Design review of a minibinder against an oxalate-binding protein

The target was an oxalate-binding protein from a BD1-7 clade bacterium, or possibly one domain of it. The site was a largely hydrophobic surface of beta strands and neighbouring loops. Every structure and outcome described here was computed, and none was measured.

Target sequence: MKKLNIYADSTEAINGTDNTQWSALFDHEPLANVARIRLQPGIVQDRHFHRNGADIFIIIEGQGRLIYGDVSTKTEALVEEKSLEVARGDVYFIDPFQMHALENTGKNDLVWLNIAPGDHADIDCVYMR

Starting binder sequence: MKSEEEQQKEIAKILMIFIEYLIENAEDDRTRSIIKKYLDKFEKAYKKNDFKKMIEIIIDLLDFKEQ

Folding the sequences together gives this model.
Amino acid sequence: MKKLNIYADSTEAINGTDNTQWSALFDHEPLANVARIRLQPGIVQDRHFHRNGADIFIIIEGQGRLIYGDVSTKTEALVEEKSLEVARGDVYFIDPFQMHALENTGKNDLVWLNIAPGDHADIDCVYMR
Amino acid sequence: MKSEEEQQKEIAKILMIFIEYLIENAEDDRTRSIIKKYLDKFEKAYKKNDFKKMIEIIIDLLDFKEQ
Repeated sequence: MKKLNIYADSTEAINGTDNTQWSALFDHEPLANVARIRLQPGIVQDRHFHRNGADIFIIIEGQGRLIYGDVSTKTEALVEEKSLEVARGDVYFIDPFQMHALENTGKNDLVWLNIAPGDHADIDCVYMR
Repeated sequence: MKSEEEQQKEIAKILMIFIEYLIENAEDDRTRSIIKKYLDKFEKAYKKNDFKKMIEIIIDLLDFKEQ
């Protein structure tokens, strides 16, 4: 059993390859992992997709844009790239083989709740090149 | 293929389980009591299928900071 303080950032926050800080709030196999993720101003996540399971983003704070696009299941190449502005209260459901990356276009941290299978953080995370 | 309503129901169920988990793992009784009040509000919104309200409740819960 893992204890957490929902009002504090984790002291073990991970600065991953996509330059994010996130606090794991919930890990419930097989249902979902829930994390609060923070992206510093001017930073963009590395573009990536997952082969299995969906991501759900709930925008809590800040301003930014979601970069996204379909990925071919045969070649794993990006078909096209689009973006849209995100705002507090937005909810996004992202399917497998949909490339995505959040960009912080604001002056404060962009913060969202990330709901996804636990292996989306490592084993099932395919970065675009 | 999932409809918007089906997606919202999946999200709502996950969020309810998440809030219950936060209560079970609350650091102290004060924090637990606060989260229980949010769960009560979330359950009422869930019964009414008020997804917008459910998301507002989650955001308010996660925005709350203890000094």

The 67-residue binder met the site with its first and third helices. Each step changed the parent sequence, meaning the best binder up to that point.

Step 1 changed I to V at position 11, L to F at 15, L to D at 61 and F to R at 64. The first pair had touched target I56, F93, I58 and I115, the second target I6 and Y7. In the parent sequence, these changes impaired predicted binding. No reliable pose emerged, and placing charges against hydrophobic partners may have contributed.

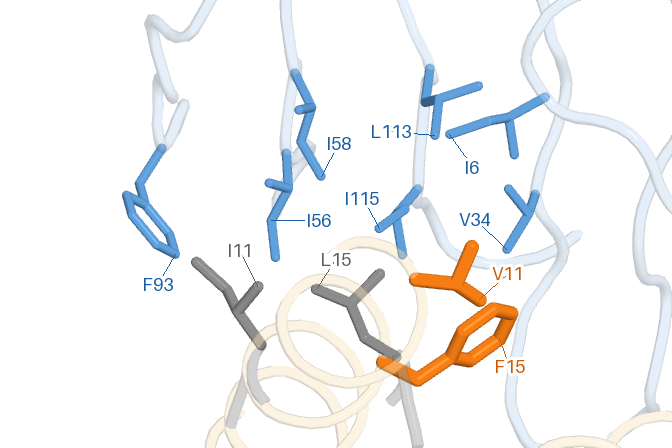
Binder L15 to F and I11 to V near target I56, I58 and I115, with old side chains gray, new ones orange and target residues blue. Here and below, any dashes link polar atoms that lie close in one sampled model; the discussion ignores those that don't recur across predictions.

Step 2 changed F to V at position 18, which had contacted target L25, F26 and V34, and T to L at 31, which had no steady partner. Relative to the parent, predicted affinity fell. The complex was uncertain, but valine plausibly left the ring's space unfilled.

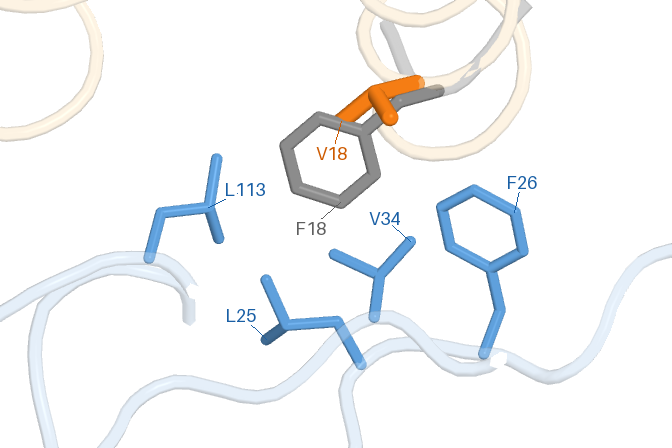
Binder F18 to V near target L25, F26 and V34.

Step 3 changed Y to W at position 21, N to E at 25, L to Y at 62 and F to I at 64. These had respectively met target L4 and F26, grazed the target's N-terminus, covered its I60 and L113, and touched its Y7. Modelled affinity was reduced. No dependable placement resulted, perhaps because the larger rings crowded the interface.

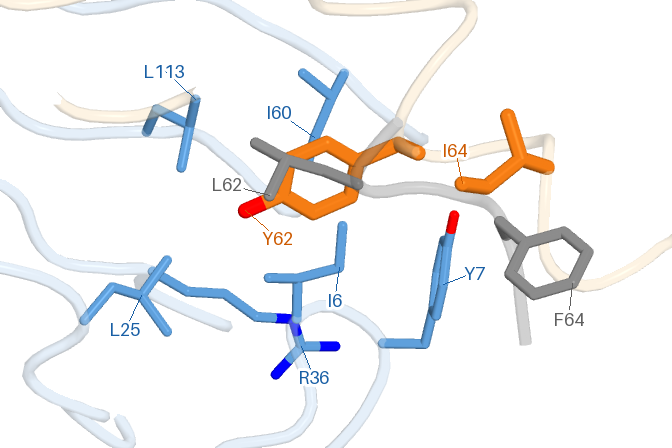
Binder L62 to Y and F64 to I near target Y7, I60 and L113.

Step 4 changed Q to E at position 7, F to L at 51, L to R at 61 and D to E at 63. Their respective partners had been target F93, V91, I6 and, through a salt bridge, R88. This variant underperformed the parent in predicted binding. Its pose was unresolved, though adding charge at hydrophobic contacts was a possible cause.

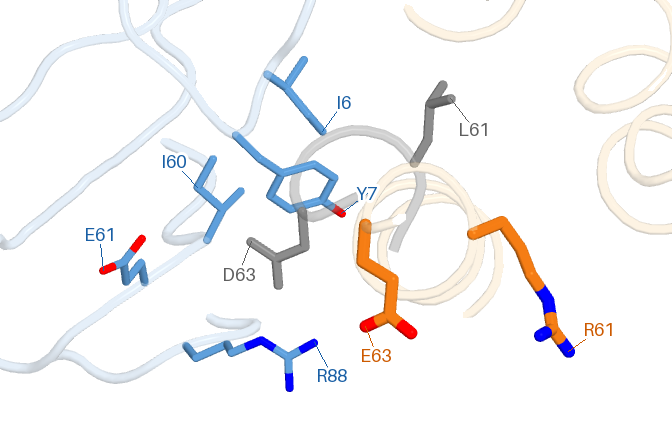
Binder D63 to E and L61 to R near target I6, E61 and R88.

Step 5 changed E to R at position 10, I to Q at 11, L to I at 22 and I to L at 35. Binder I11 had rested on target I56 and F93, and binder L22 on target I6; the others lacked steady contacts. The predictions suggested compromised binding. No trustworthy complex formed, and polar glutamine may have suited that greasy patch poorly.

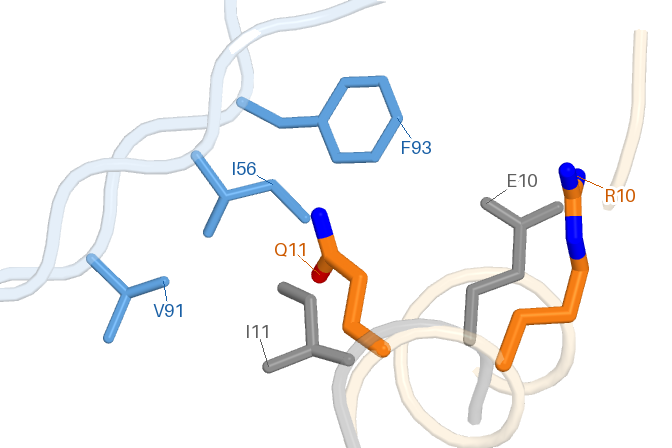
Binder I11 to Q and E10 to R near target I56 and F93.

Step 6 changed Q to F at position 7 and L to P at 61, formerly against target F93 and I6 respectively. Computationally, this looked like a downgrade. The binder could not be placed reliably, possibly because proline disturbed its third helix.

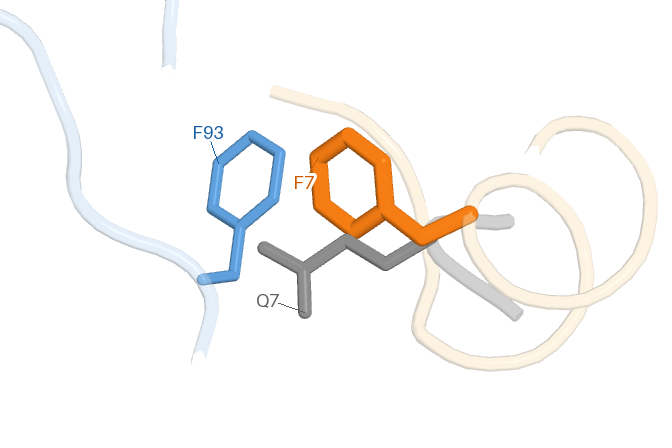
Binder Q7 to F beside target F93.

Step 7 changed Q to F at position 7, beside target F93, and N to W at 25, which had brushed the target's first few residues. The pair probably weakened predicted binding. The pose was uncertain, so contacts offered no explanation.

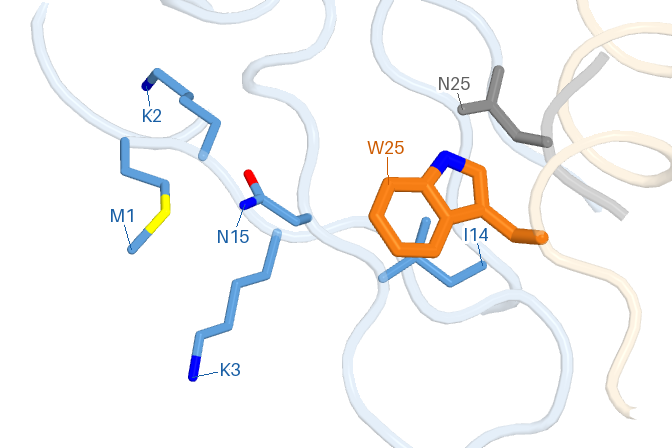
Binder N25 to W near target M1, K2 and K3.

Step 8 changed K to R at position 2, F to M at 18, E to I at 27 and I to A at 35. Only binder F18 had been firmly engaged, with target L25, F26 and V34, while binder E27 skimmed target L4 and N5. Against the parent, computed affinity dropped. No clear pose emerged; as in step 2, losing the ring was a possible cause.

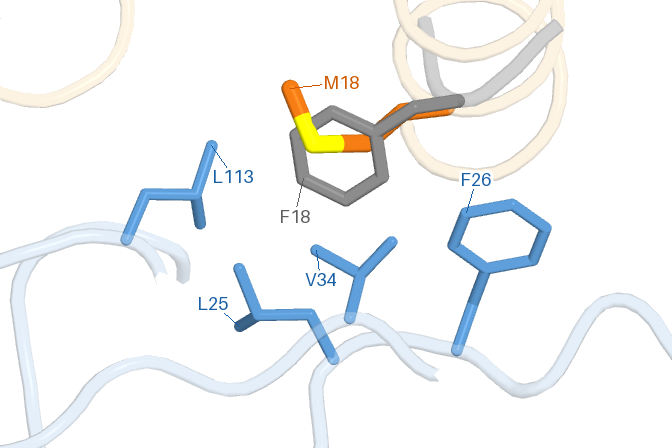
Binder F18 to M near target L25, F26 and V34.

Step 9 changed N to H at position 25, near the target's N-terminus, and I to F at 55, which had sat on target I58 and V91. Expected affinity declined. The placement was unreliable, and phenylalanine may have been too bulky against the strands.

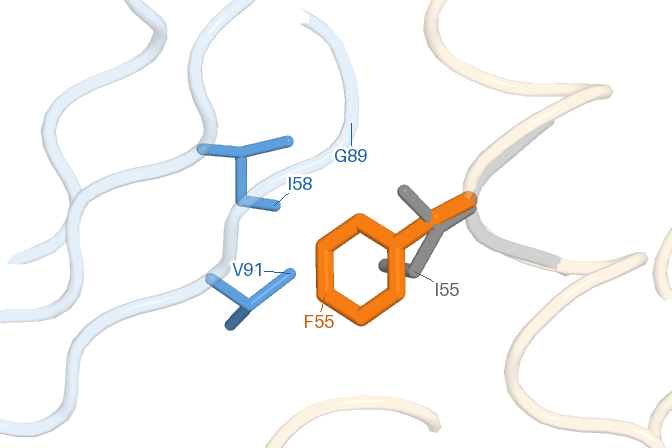
Binder I55 to F near target I58, G89 and V91.

Step 10 changed Q to A at position 7, Y to R at 21, L to Y at 62 and D to E at 63. The first pair had contacted target F93, L4 and F26, the second target I60, L113 and R88. The variant trailed the parent in modelled binding and had no credible pose. Both tyrosine 62 and glutamate 63 had featured in earlier setbacks, but neither was tested alone.

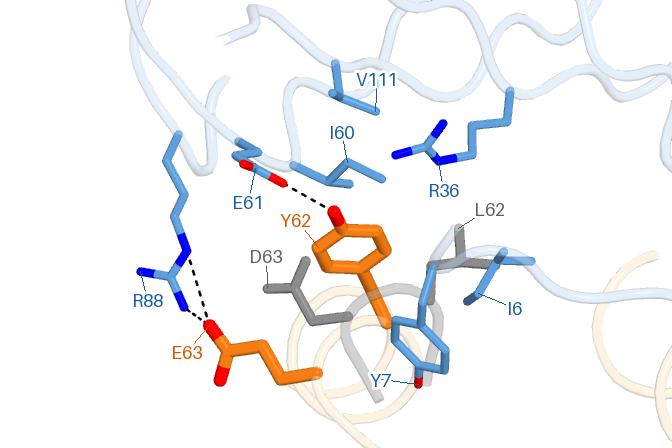
Binder L62 to Y and D63 to E near target I60, E61 and R88.

Step 11 changed I to L at position 14, which had nestled against target L31, A32 and I115, and D to Y at 60, which had formed a salt bridge with target R88. Binding appeared to suffer in the prediction. With the complex unresolved, either altered branching or the lost charge could have been responsible.

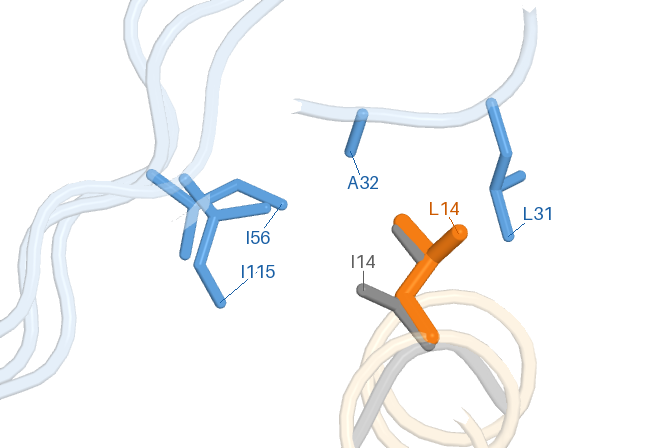
Binder I14 to L near target L31, A32 and I115.

Step 12 changed E to L at position 4 and E to Y at 10. Neither glutamate had made steady contact with the target. In silico this looked like a large upgrade, and both changes entered the parent sequence. Binder Y10 now lay against target I56 and F93, and binder K2 also reached that phenylalanine, while binder L4 remained unengaged. Replacing an acid with a ring that covered hydrophobic surface was the likeliest explanation, although the changes were not separated.

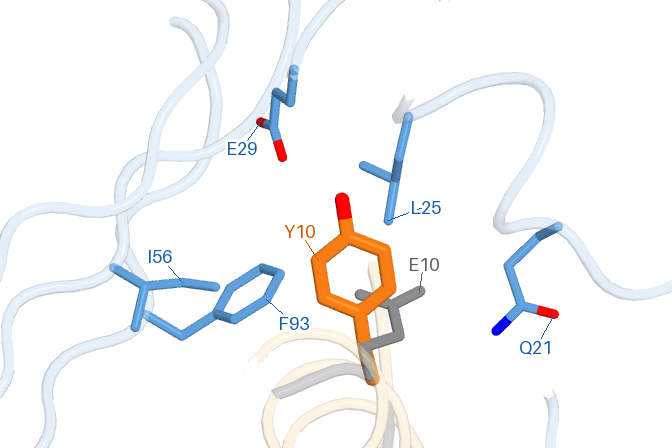
Binder E10 to Y near target I56 and F93.

Step 13 changed I to M at position 59, previously on target I58 and I60, and D to M at 60, previously paired with target R88. Introduced into the parent, they impaired predicted binding. Binder M59 contacted target R88 and G89 instead, and binder M60 found no steady partner. Giving up both strand packing and a salt bridge probably outweighed the new contacts.

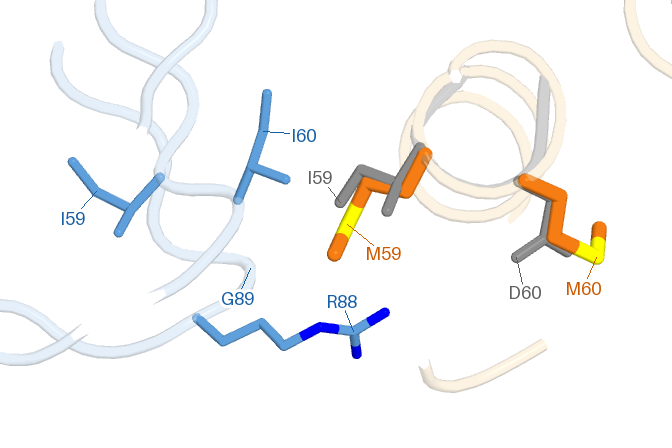
Binder I59 to M and D60 to M near target I60, R88 and G89.

Step 14 changed I to L at position 59 and L to M at 62, which together had covered target I58, I60 and L113. Predicted affinity rose above the parent's, and both were kept. Binder L59 touched target I60 and R88, while binder M62 retained target I60 and L113. Elsewhere, binder L15 regained target I115, binder E27 formed a salt bridge with target K3, and binder L61 made a backbone hydrogen bond to target Y7. Binder D60 lost its salt bridge, but binder D63 no longer sat close to the like-charged target E61. Better seating and less repulsion may have explained the gain.

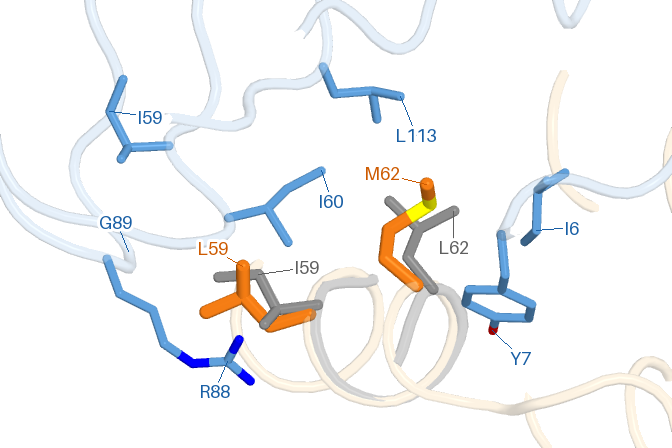
Binder I59 to L and L62 to M near target I60, R88 and L113.

Step 15 changed M to S at position 1, which had grazed target D95, and Q to L at 7, which had touched target F93. Computed affinity was reduced. Binder L7 kept its partner and binder S1 had none, but the pose shifted. Target L25 and F26 passed from binder F18 to Y10, binder F18 reached target L113, and binder K2 left target F93. This rearrangement may have fitted less well.

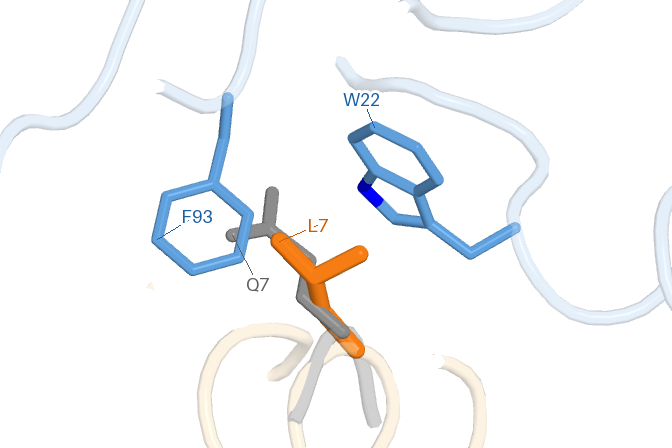
Binder Q7 to L near target W22 and F93.

Step 16 changed L to K at position 22, N to I at 25, E to F at 27 and F to M at 51. These had respectively touched target I6, brushed target K2 and L4, paired with target K3 and rested on target V91. The variant fell far short of the parent in predicted binding. No reliable pose remained, plausibly because hydrophobic packing and a salt bridge were disrupted together.

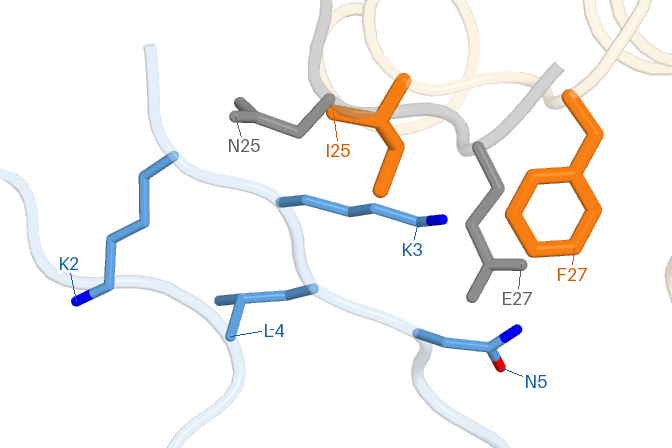
Binder N25 to I and E27 to F near target K2, K3 and L4.

Step 17 changed Q to L at position 7, on target F93, and I to V at 55, on target I58 and V91. Modelled binding appeared weaker. In a shifted pose, binder L7 met target W22 and F93, and binder V55 met target I6 and V91. Binder K2 and Y10 lost target F93, and binder E27 no longer packed against target K3. Valine may have been too short to hold target I58.

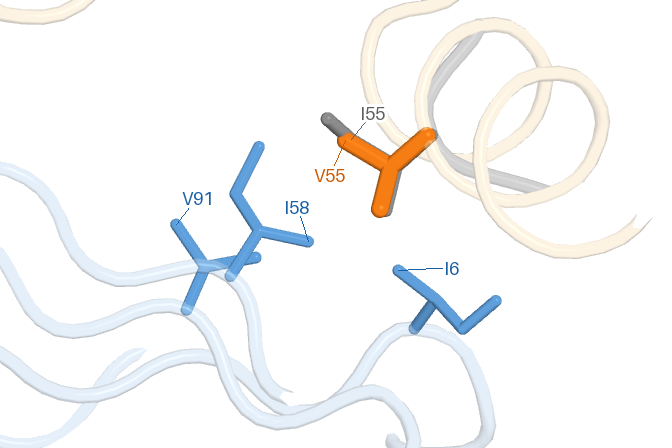
Binder I55 to V near target I6, I58 and V91.

Step 18 changed Y to Q at position 10, which had covered target I56 and F93, and Y to M at 21, which had touched target L4 and F26. The computation pointed to a large downgrade. Binder Q10 kept only target F93 and binder M21 only target F26. Binder K2 also lost its packing and binder E27 its salt bridge. Together with step 12, this suggested that the ring at position 10 mattered, without isolating it.

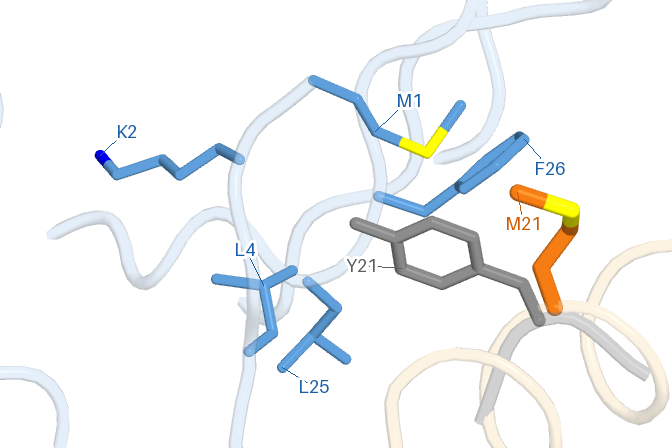
Binder Y21 to M near target L4 and F26.

Step 19 changed Q to L at position 7, I to A at 11, I to V at 14 and E to K at 20. The first pair had covered target F93 and I56, position 14 had met target L31 and I115, and position 20 had no steady partner. These changes boosted predicted binding and were kept. The pose shifted, with binder L7 on target F93, binder A11 just grazing target I56 and I115, binder V14 on target A32 and I115, and binder K20 free. Target F93 gained binder L4, Q8 and F51 while losing binder K2 and Y10, and binder E27 stopped packing against target K3. The smaller side chains may have let the first helix resettle. Leucine 7 had also appeared in two setbacks, so any benefit from it probably depended on its neighbours.

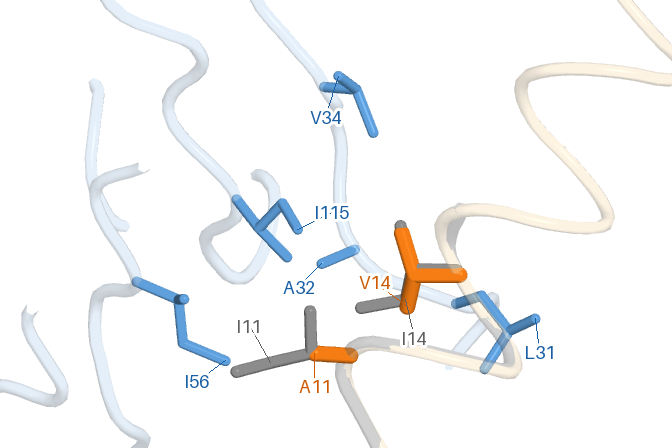
Binder I11 to A and I14 to V near target A32, I56 and I115.

The best design combined steps 12, 14 and 19. It was predicted to bind far better than the starting binder, with a confidently modelled interface.

Final binder sequence: MKSLEELQKYAAKVLMIFIKYLIENAEDDRTRSIIKKYLDKFEKAYKKNDFKKMIEIILDLMDFKEQ

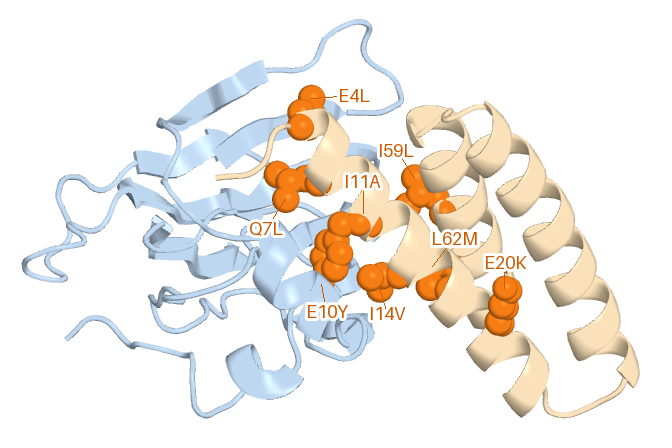
The whole final complex, with the target pale blue, the binder pale orange and side chains that differ from the start as orange spheres.

Overall, the predictions favoured closely fitted hydrophobic cover of the target's strands. On the first helix, that meant binder L4, L7 and Q8 around target F93, an aromatic residue at 10 on target I56, and small side chains at 11 and 14 in combination. Binder L15 lay on target I58 and I115, and binder F18 on target V34. On the third helix, the favoured set was phenylalanine at 51, isoleucine at 55, leucine at 59 and methionine at 62, spanning target F93, V91, I58, I60 and L113. Acidic binder D63 and E66 added salt bridges to target R88 and R36.

The predictions disfavoured variants that put charge on hydrophobic contacts, removed the rings at binder positions 10, 18, 21 or 51, added rings at 55 or 62, or placed proline in the third helix. Every step combined changes, so these preferences were inferences from groups of changes.